The target is a bacterial PIN domain-containing protein. The site considered here is a mostly helical surface, edged by loops and strand, where hydrophobic side chains lie among charged ones.

Target sequence: MSTLVIDASVAVKWFLPEPCSINAIRLLDAGHTLLAPDLLFPECGNVLWKRWLRQEMEADVIPALLSDLCRMDVTIVPTYTLTDEASRIAVTWRRSFYDSIYLALAVSFNGRMVTGDEKLCNALKGTALEQRVVMIGDMA

The binder is a 71-residue minibinder that starts from this sequence: RLIRIRVKLRFLEFLIDGLSDEEIDAYKDELLYILDKAYDDVEEDPDISEEEKEEIKAEIFAIAEKIFKRQ

A model of the two together, with the target as the first chain:
């Protein structure tokens, strides 16, 4: 029904039982067009690798979960096509370049970024980008 | 596609294995709704072979059984 950009905090909820994992799984059935920059993959890989460092998962689980992510019904947009808009966003609203890539994708496709990052959502309140971001826990 | 359905079921089973019995009970209706959707998606897809449909349905029932056994 709408275009949603997902970030690593949402995608990880598919792999791991975390707060709002059910909300994240439900997004797969809600009829949305799901987008992400290819930046999603190294970010998810890093989250999983940190879990392995803390002895919270086996090493061979990492490539298996990333392979599953690659096969999900999520349209991957090359990150390099987003850098011009991301640069403007990062400077204008003082957000990290990584966050700005996800926001640039949302703006470019007239969609919303779904995230588990409350600090990001709070930082954008009252700005022109407020309507471009939504907490995963607020998704129906 | 069949692969996307299998991945979704794998995610759901992983989630269920990590939830407490109290959490399973609290989310039971929602978890079963997701499984019903997957069953319908498999049944309605003309490109999935009958053998593959039976495999996925068996996986769906196994996951549902986990939910009911934990209440």
């Amino acid at each position: 029904m709408s275009t949603l950009v997902i970030d690593a905090s949402v995608a990880v909820k598919w792999f791991l039982p975390e707060p709002c994992s059910i909300n994240a799984i439900r997004l797969l059935d809600a009829g949305h067009t799901l987008l992400a920059p290819d930046l999603l993959f190294p970010e998810c890989g890093n989250v999983l690798w940190k879990r392995w460092l803390r002895q919270e998962m086996e090493a061979d689980v990492i490539p298996a979960l990333l392979s599953d992510l690659c096969r999900m019904d999520v349209t991957i947009v090359p990150t390099y096509t987003l850098t011009d808009e991301a640069s403007r966003i990062a400077v204008t609203w003082r957000r990290s370049f990584y966050d700005s890539i996800y926001l640039a994708l949302a703006v470019s496709f007239n969609g919303r970024m779904v995230t588990g990052d409350e600090k990001l959502c709070n930082a954008l309140k009252g700005t022109a980008l407020e309507q471009r971001v939504v907490m995963i826990g607020d998704m129906a | 596609r069949l692969i996307r359905i299998r991945v979704k079921l794998r995610f759901l089973e992983f989630l269920i294995d990590g939830l407490s019995d109290e959490e399973i009970d609290a989310y039971k209706d929602e978890l079963l709704y997701i499984l019903d959707k997957a069953y319908d998606d498999v049944e309605e897809d003309p490109d999935i072979s009958e053998e593959e449909k039976e495999e996925i349905k068996a996986e769906i029932f196994a996951i549902a059984e986990k939910i009911f056994k934990r209440q």

All structures and outcomes here are computed rather than measured, and each shift in binding reflects how a structure prediction model scores that variant's interface. Each step alters the parent sequence, the best design so far, and is compared with it. Changes always refer to binder residues.

The first step is I34V, in the binder's second helix. The starting design has no reliable placement on the target, so I34 has no known partners. By the score, the variant is level with the parent sequence and is not kept. Removing one methyl group leaves the placement just as uncertain.

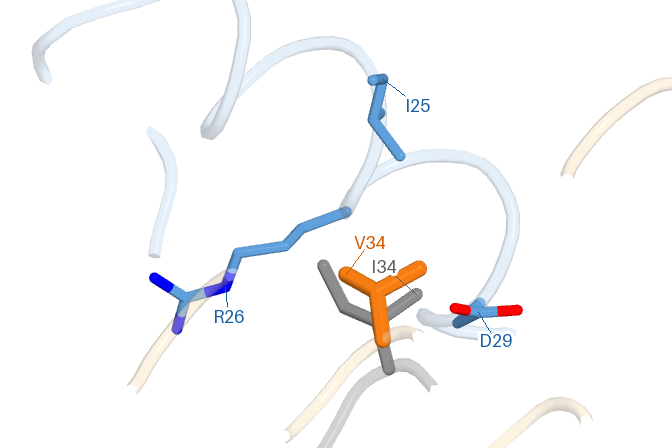
I34V near target I25, R26 and D29, with the old side chain in gray, the new one in orange and target residues in blue. In every panel, a dashed line is a polar contact in that particular model; the text goes by what most predictions agree on, which may be fewer bonds.

Next, K8N, R10H and F11Y alter three first-helix residues, none with established contacts. The combination is inferior by the score. It removes two positive charges and adds a hydroxyl to an aromatic ring, but without a dependable pose the loss cannot be traced to any of them.

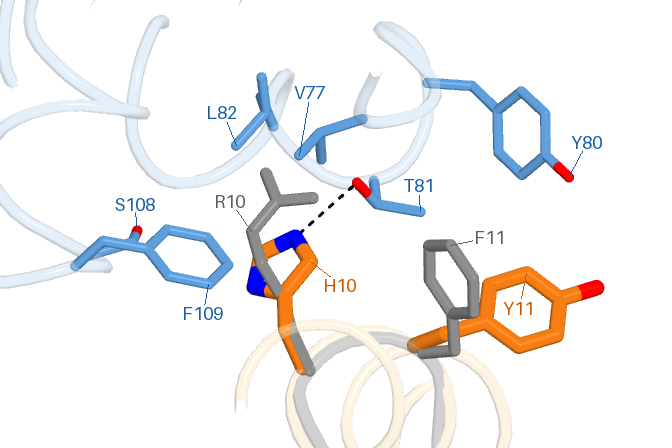
F11Y and R10H near target V77, Y80, T81, L82, S108 and F109, with the old binder superimposed on the new pose.

R10F replaces the same arginine, still without a known partner, with an aromatic ring. The score rates this inferior. The binder remains unplaced, so no contact explains the drop.

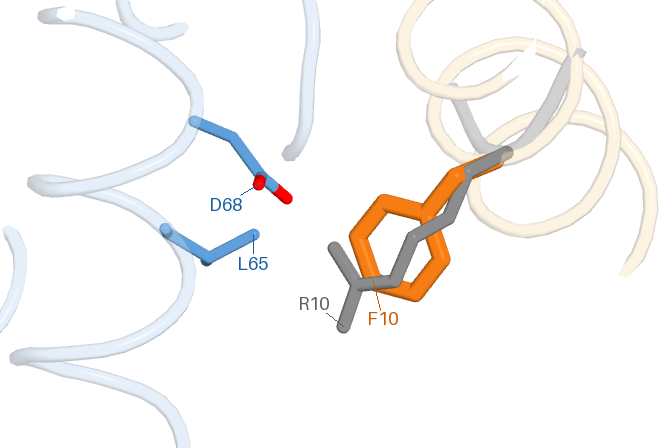
R10F beside target L65 and D68.

E30R reverses a charge on the second helix, where the glutamate has no assignable contacts. This variant is inferior to the parent sequence by the score. Its docking is also uncertain, which leaves the cause open.

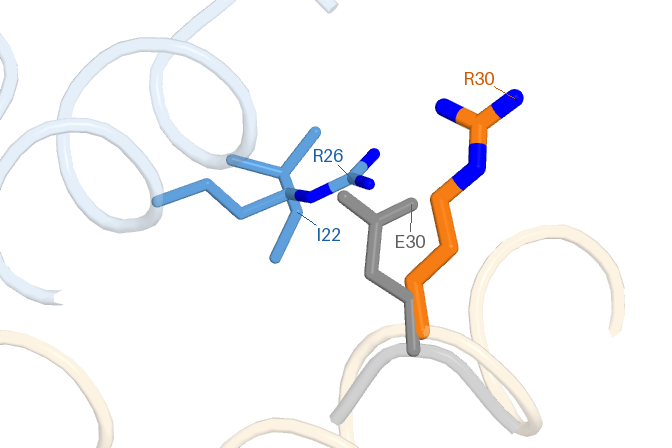
E30R beside target I22 and R26.

R4Y puts tyrosine near the start of the first helix, in place of an arginine whose partners are undefined. The score is essentially unchanged, and the parent sequence stays. A tie between two unplaced designs says little about what a position needs.

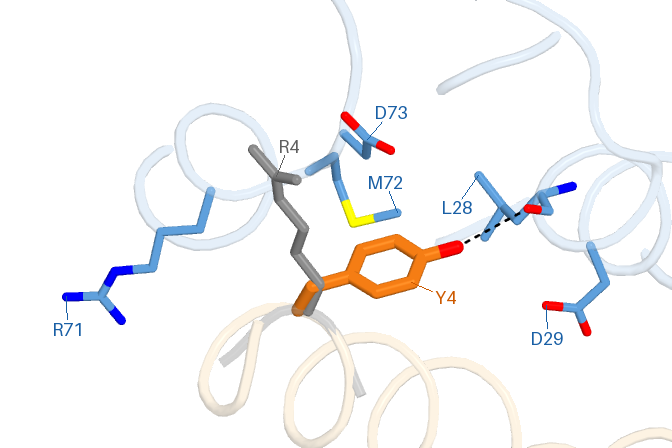
R4Y among target L28, D29, R71, M72 and D73.

L15I swaps a first-helix leucine, likewise without defined contacts, for its isomer. The two designs are comparable by the score, so L15 remains. Moving the side chain's branch point does not settle the binder on the target.

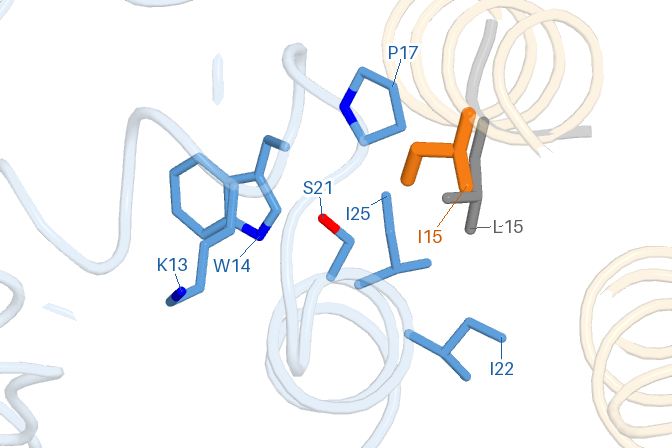
L15I with target W14, P17, S21, I22 and I25.

V7M lengthens a first-helix valine that has no assigned partner. The variant is superior by the score and becomes the parent sequence. The model now places the binder with confidence, with M7 resting against target D68 and M72. Methionine is long and flexible, and plausibly reaches a surface that valine cannot.

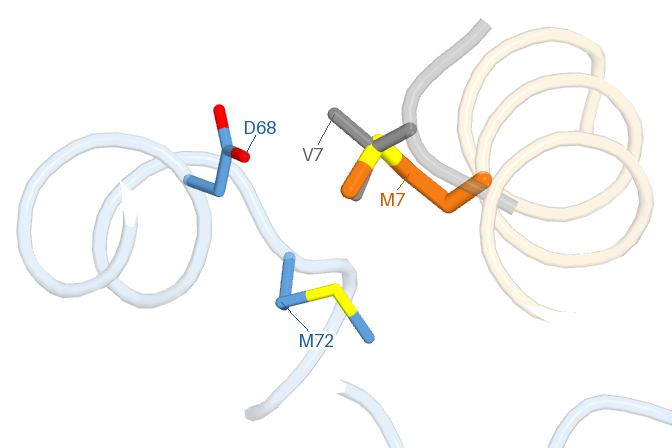
V7M next to target D68 and M72.

One turn along the helix, F11V shrinks a ring that lies against target W14, F15, I25, L28 and M72. By the score, the result is far inferior. The binder loses its defined pose, which suggests that this parent sequence depends on the ring's broad hydrophobic contact.

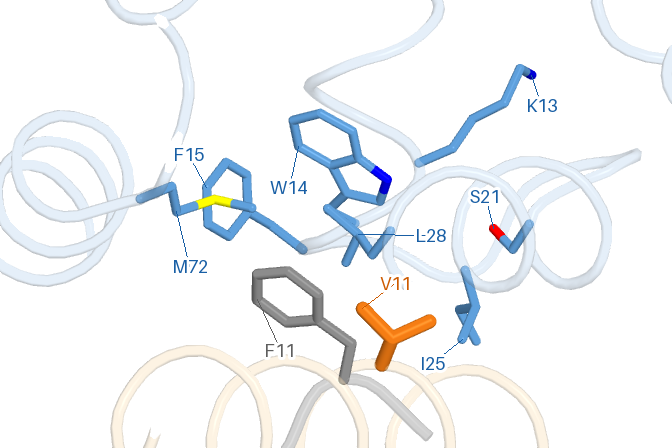
F11V amid target W14, F15, S21, I25, L28 and M72.

F11Y and L12Q add polarity at that ring and at the neighboring leucine, which only grazes target I25. The pair proves far inferior by the score. Again no reliable pose remains. Polar groups may be costly to bury against this hydrophobic patch, though either change could be responsible.

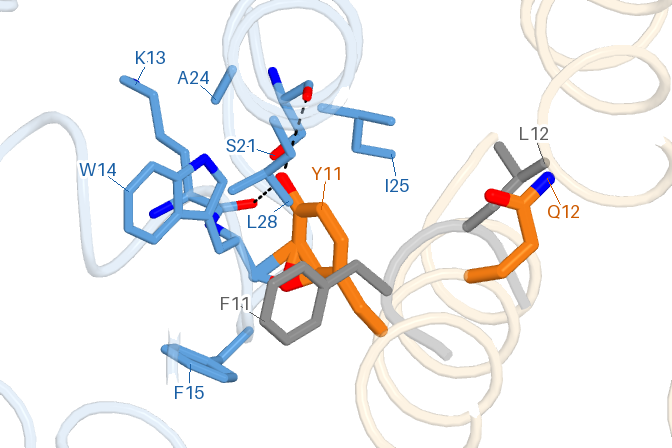
F11Y and L12Q near target W14, F15, S21, I25 and L28.

The next step combines R4Y and R10Q. Binder R4 lies against target L28, L34 and D73, hydrogen bonds to the backbone of H32 and D73, and forms a salt bridge with D73. Binder R10 forms a salt bridge with target D68. The score finds the variant far inferior, and the model can no longer place it. Neither replacement is charged, so losing both salt bridges is a likely cause. R4Y alone made no difference earlier, but that parent sequence had no settled interface to lose.

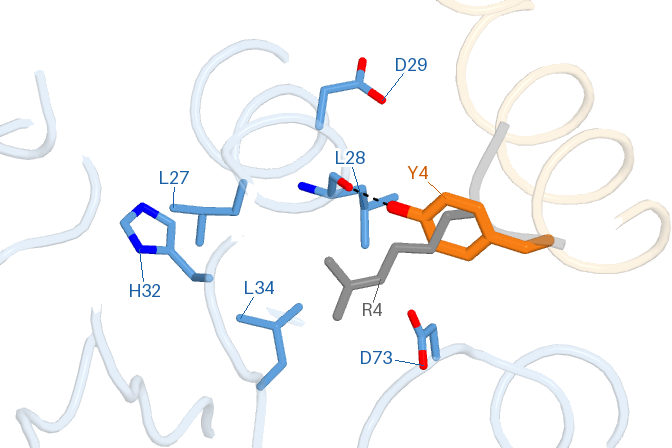
R4Y with target L27, L28, D29, H32, L34 and D73.

F14R exchanges a first-helix ring that contacts target F15 for a long, positive side chain. This change is superior by the score and is carried forward. R14 makes a salt bridge with target D68, which binder R10 also engages. At the rim of a hydrophobic patch, pairing with a nearby acid appears to be worth more than the ring's packing.

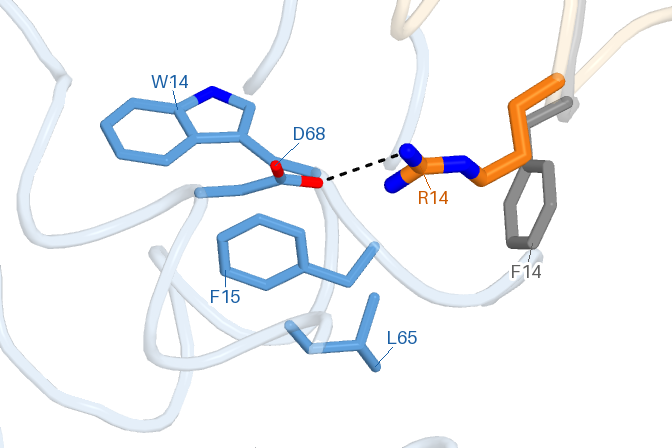
F14R near target W14, F15, L65 and D68.

D40E and V42A alter two second-helix residues that make no consistent contact with the target. The pair is superior by the score, and both changes enter the parent sequence. The new residues make no consistent contact either, so the interface does not explain the gain. Glutamate and alanine generally favor helices more than aspartate and valine do, which may help.

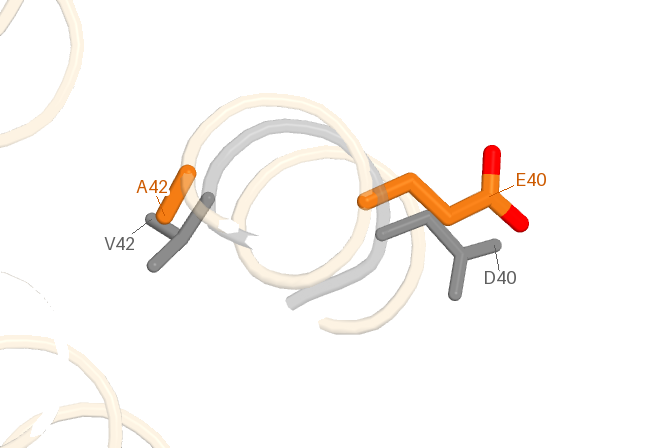
D40E and V42A, with no target residue close enough to be drawn.

R10I comes together with L15M. Binder R10 pairs with target D68 but also sits near the like charge of target R71, while binder L15 contacts target P17, S21 and I25. By the score, the variant is inferior. I10 finds no lasting partner, M15 trades target P17 for I22, and binder M7 loses its contact with D68. The missing salt bridge probably outweighs any relief from repulsion, although the methionine may share the blame.

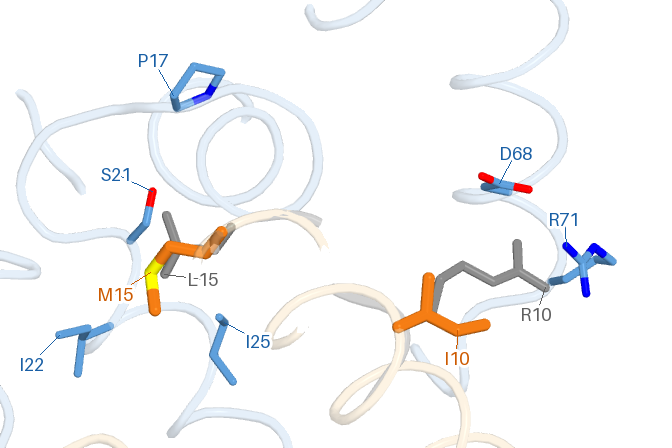
L15M and R10I with target P17, S21, I22, I25, D68 and R71.

R10K and Y33D change that same arginine between target D68 and R71, along with a second-helix tyrosine that leans on target R26. The score ranks this pair superior, and both are kept. K10 preserves the salt bridge to D68, with R71 no longer noticeably close in this model, and D33 forms a salt bridge with R26. Better charge matching at either position could account for the gain. Every variant that replaces R10 with an uncharged residue has been inferior, consistent with a preference for positive charge there.

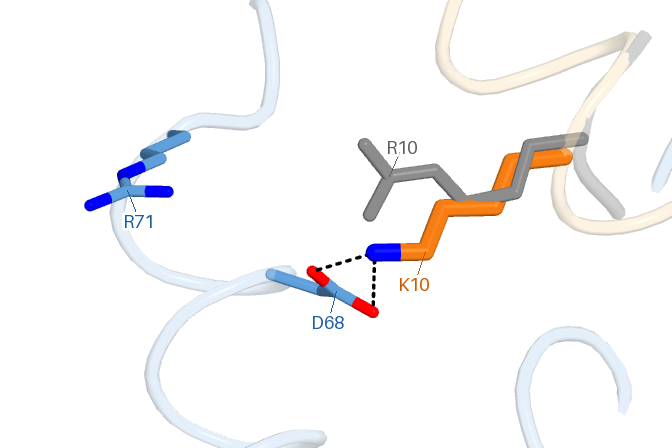
R10K beside target D68 and R71.

R1S and L31Q replace the N-terminal arginine, which just brushes target D73, and a second-helix leucine that sits against target I22. The outcome is inferior by the score. S1 gains a hydrogen bond to D73, but Q31 hardly reaches I22. Binder Y27 also loses I22, while binder L15 and I34 pick it up and binder E30 meets target R26. Weaker hydrophobic packing from position 31 may be the cost, though the two changes are not separated.

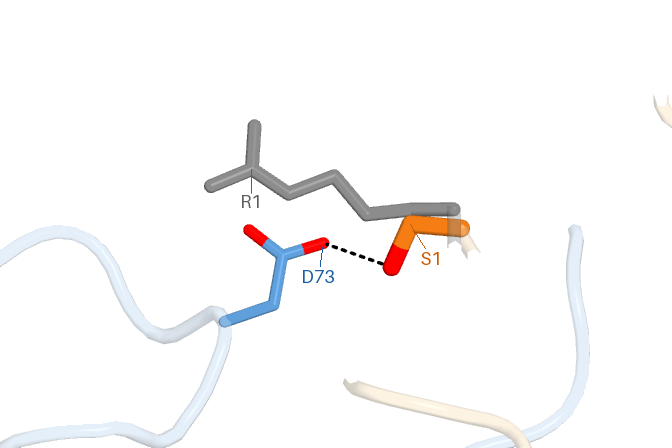
R1S next to target D73.

F11V is now applied to the current parent sequence, where the ring still touches target W14, F15, I25, L28 and M72. This time it is superior by the score, and it is adopted. V11 keeps W14, I25 and M72, and binder M7 gains a contact with target R71.

The same change was far inferior before F14R, D40E, V42A, R10K and Y33D were in place. One reading is that the added salt bridges now hold the pose, so the ring is dispensable and a smaller side chain lets the helix settle differently. An outcome belongs to the sequence in which it was obtained.

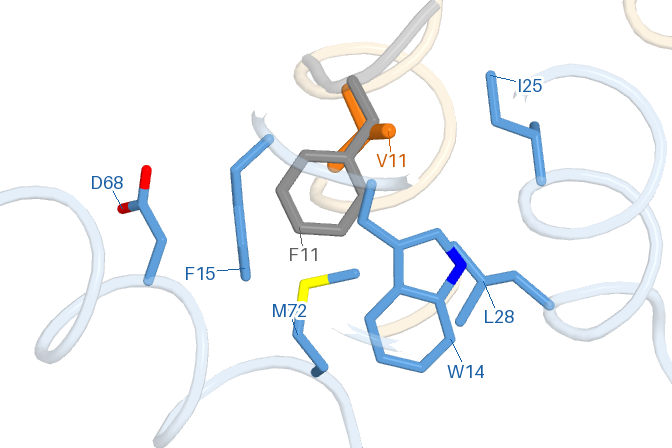
F11V among target W14, F15, I25, L28, D68 and M72.

K37R keeps the positive charge of a second-helix lysine that rests against target D29. By the score, this conservative swap is far inferior. R37 adds a salt bridge to D29, binder E30 gains one to target R26, and binder V11 and L15 reach target L28 and I22, respectively. However, binder R4 loses its packing with target L28 and L34 and its hydrogen bond to the H32 backbone. The binder seems to shift, and the new contacts apparently cannot make up for those of R4.

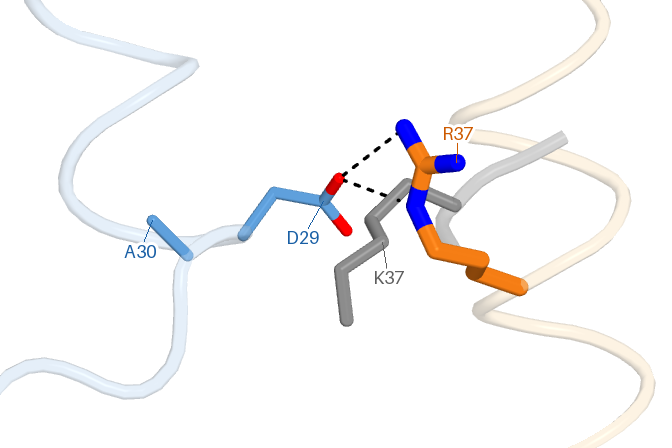
K37R beside target D29 and A30.

G18A, I34V and E44N are introduced together. G18, in the first helix, and E44, in the second, have no stable target contacts, whereas I34 lies against target I25 and R26. The trio is superior by the score and becomes the parent sequence. A18 now contacts target P17, V34 only skims target I22, I25 and R26, and N44 has no regular partner. Alanine adds a methyl group for packing and usually steadies a helix better than glycine, but no variant isolates its effect. I34V alone was neutral in the unplaced starting design.

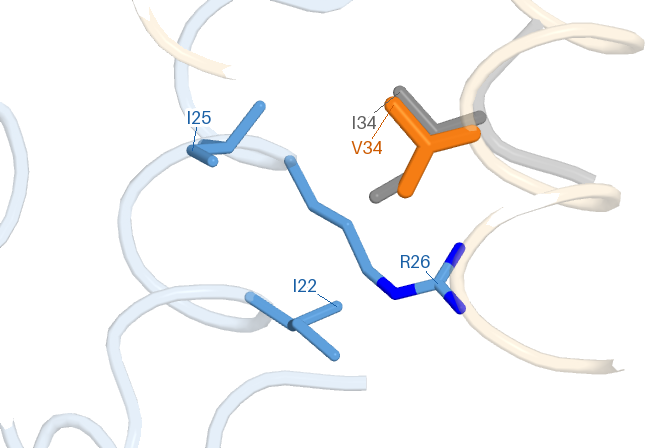
I34V near target I22, I25 and R26.

That variant is the best design overall. It carries V7M, R10K, F11V, F14R, G18A, Y33D, I34V, D40E, V42A and E44N, has a confidently predicted interface, and is far superior to the start by the score.

Final sequence: RLIRIRMKLKVLERLIDALSDEEIDAYKDELLDVLDKAYEDAENDPDISEEEKEEIKAEIFAIAEKIFKRQ

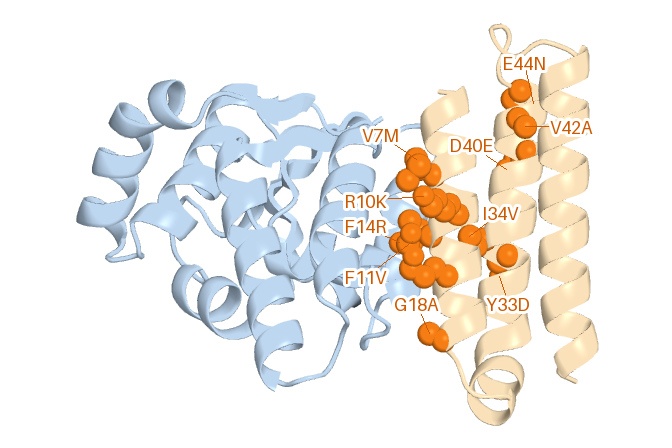
The final complex, with the target in pale blue, the binder in pale orange and side chains that differ from the start as orange spheres.

Against this target, the predictions favor a first helix with a hydrophobic center and positive flanks. Binder position 7 suits a long, flexible side chain such as methionine, reaching target D68, R71 and M72. Binder V11, L12, L15 and A18 together cover target W14, P17, S21, I25 and M72, with valine preferred at 11 only after the rest of the interface has developed. On the flanks, binder R4 ties into target D73 and the H32 backbone, K8 pairs with target D29, and K10 and R14 share target D68. R14 also retains contact with target F15.

The second helix supports this arrangement, with binder Y27, E30 and L31 against target I22, K37 against target D29, and D41 hydrogen bonded to the backbone of target A30. Binder D33 is retained, but its salt bridge to target R26 does not persist in the final model.

The predictions disfavor an uncharged residue at binder position 10, arginine at 37, and changes that disturb the contacts of R4. They also argue against polar replacements at 11, 12 and 31, although those were only tried alongside other changes.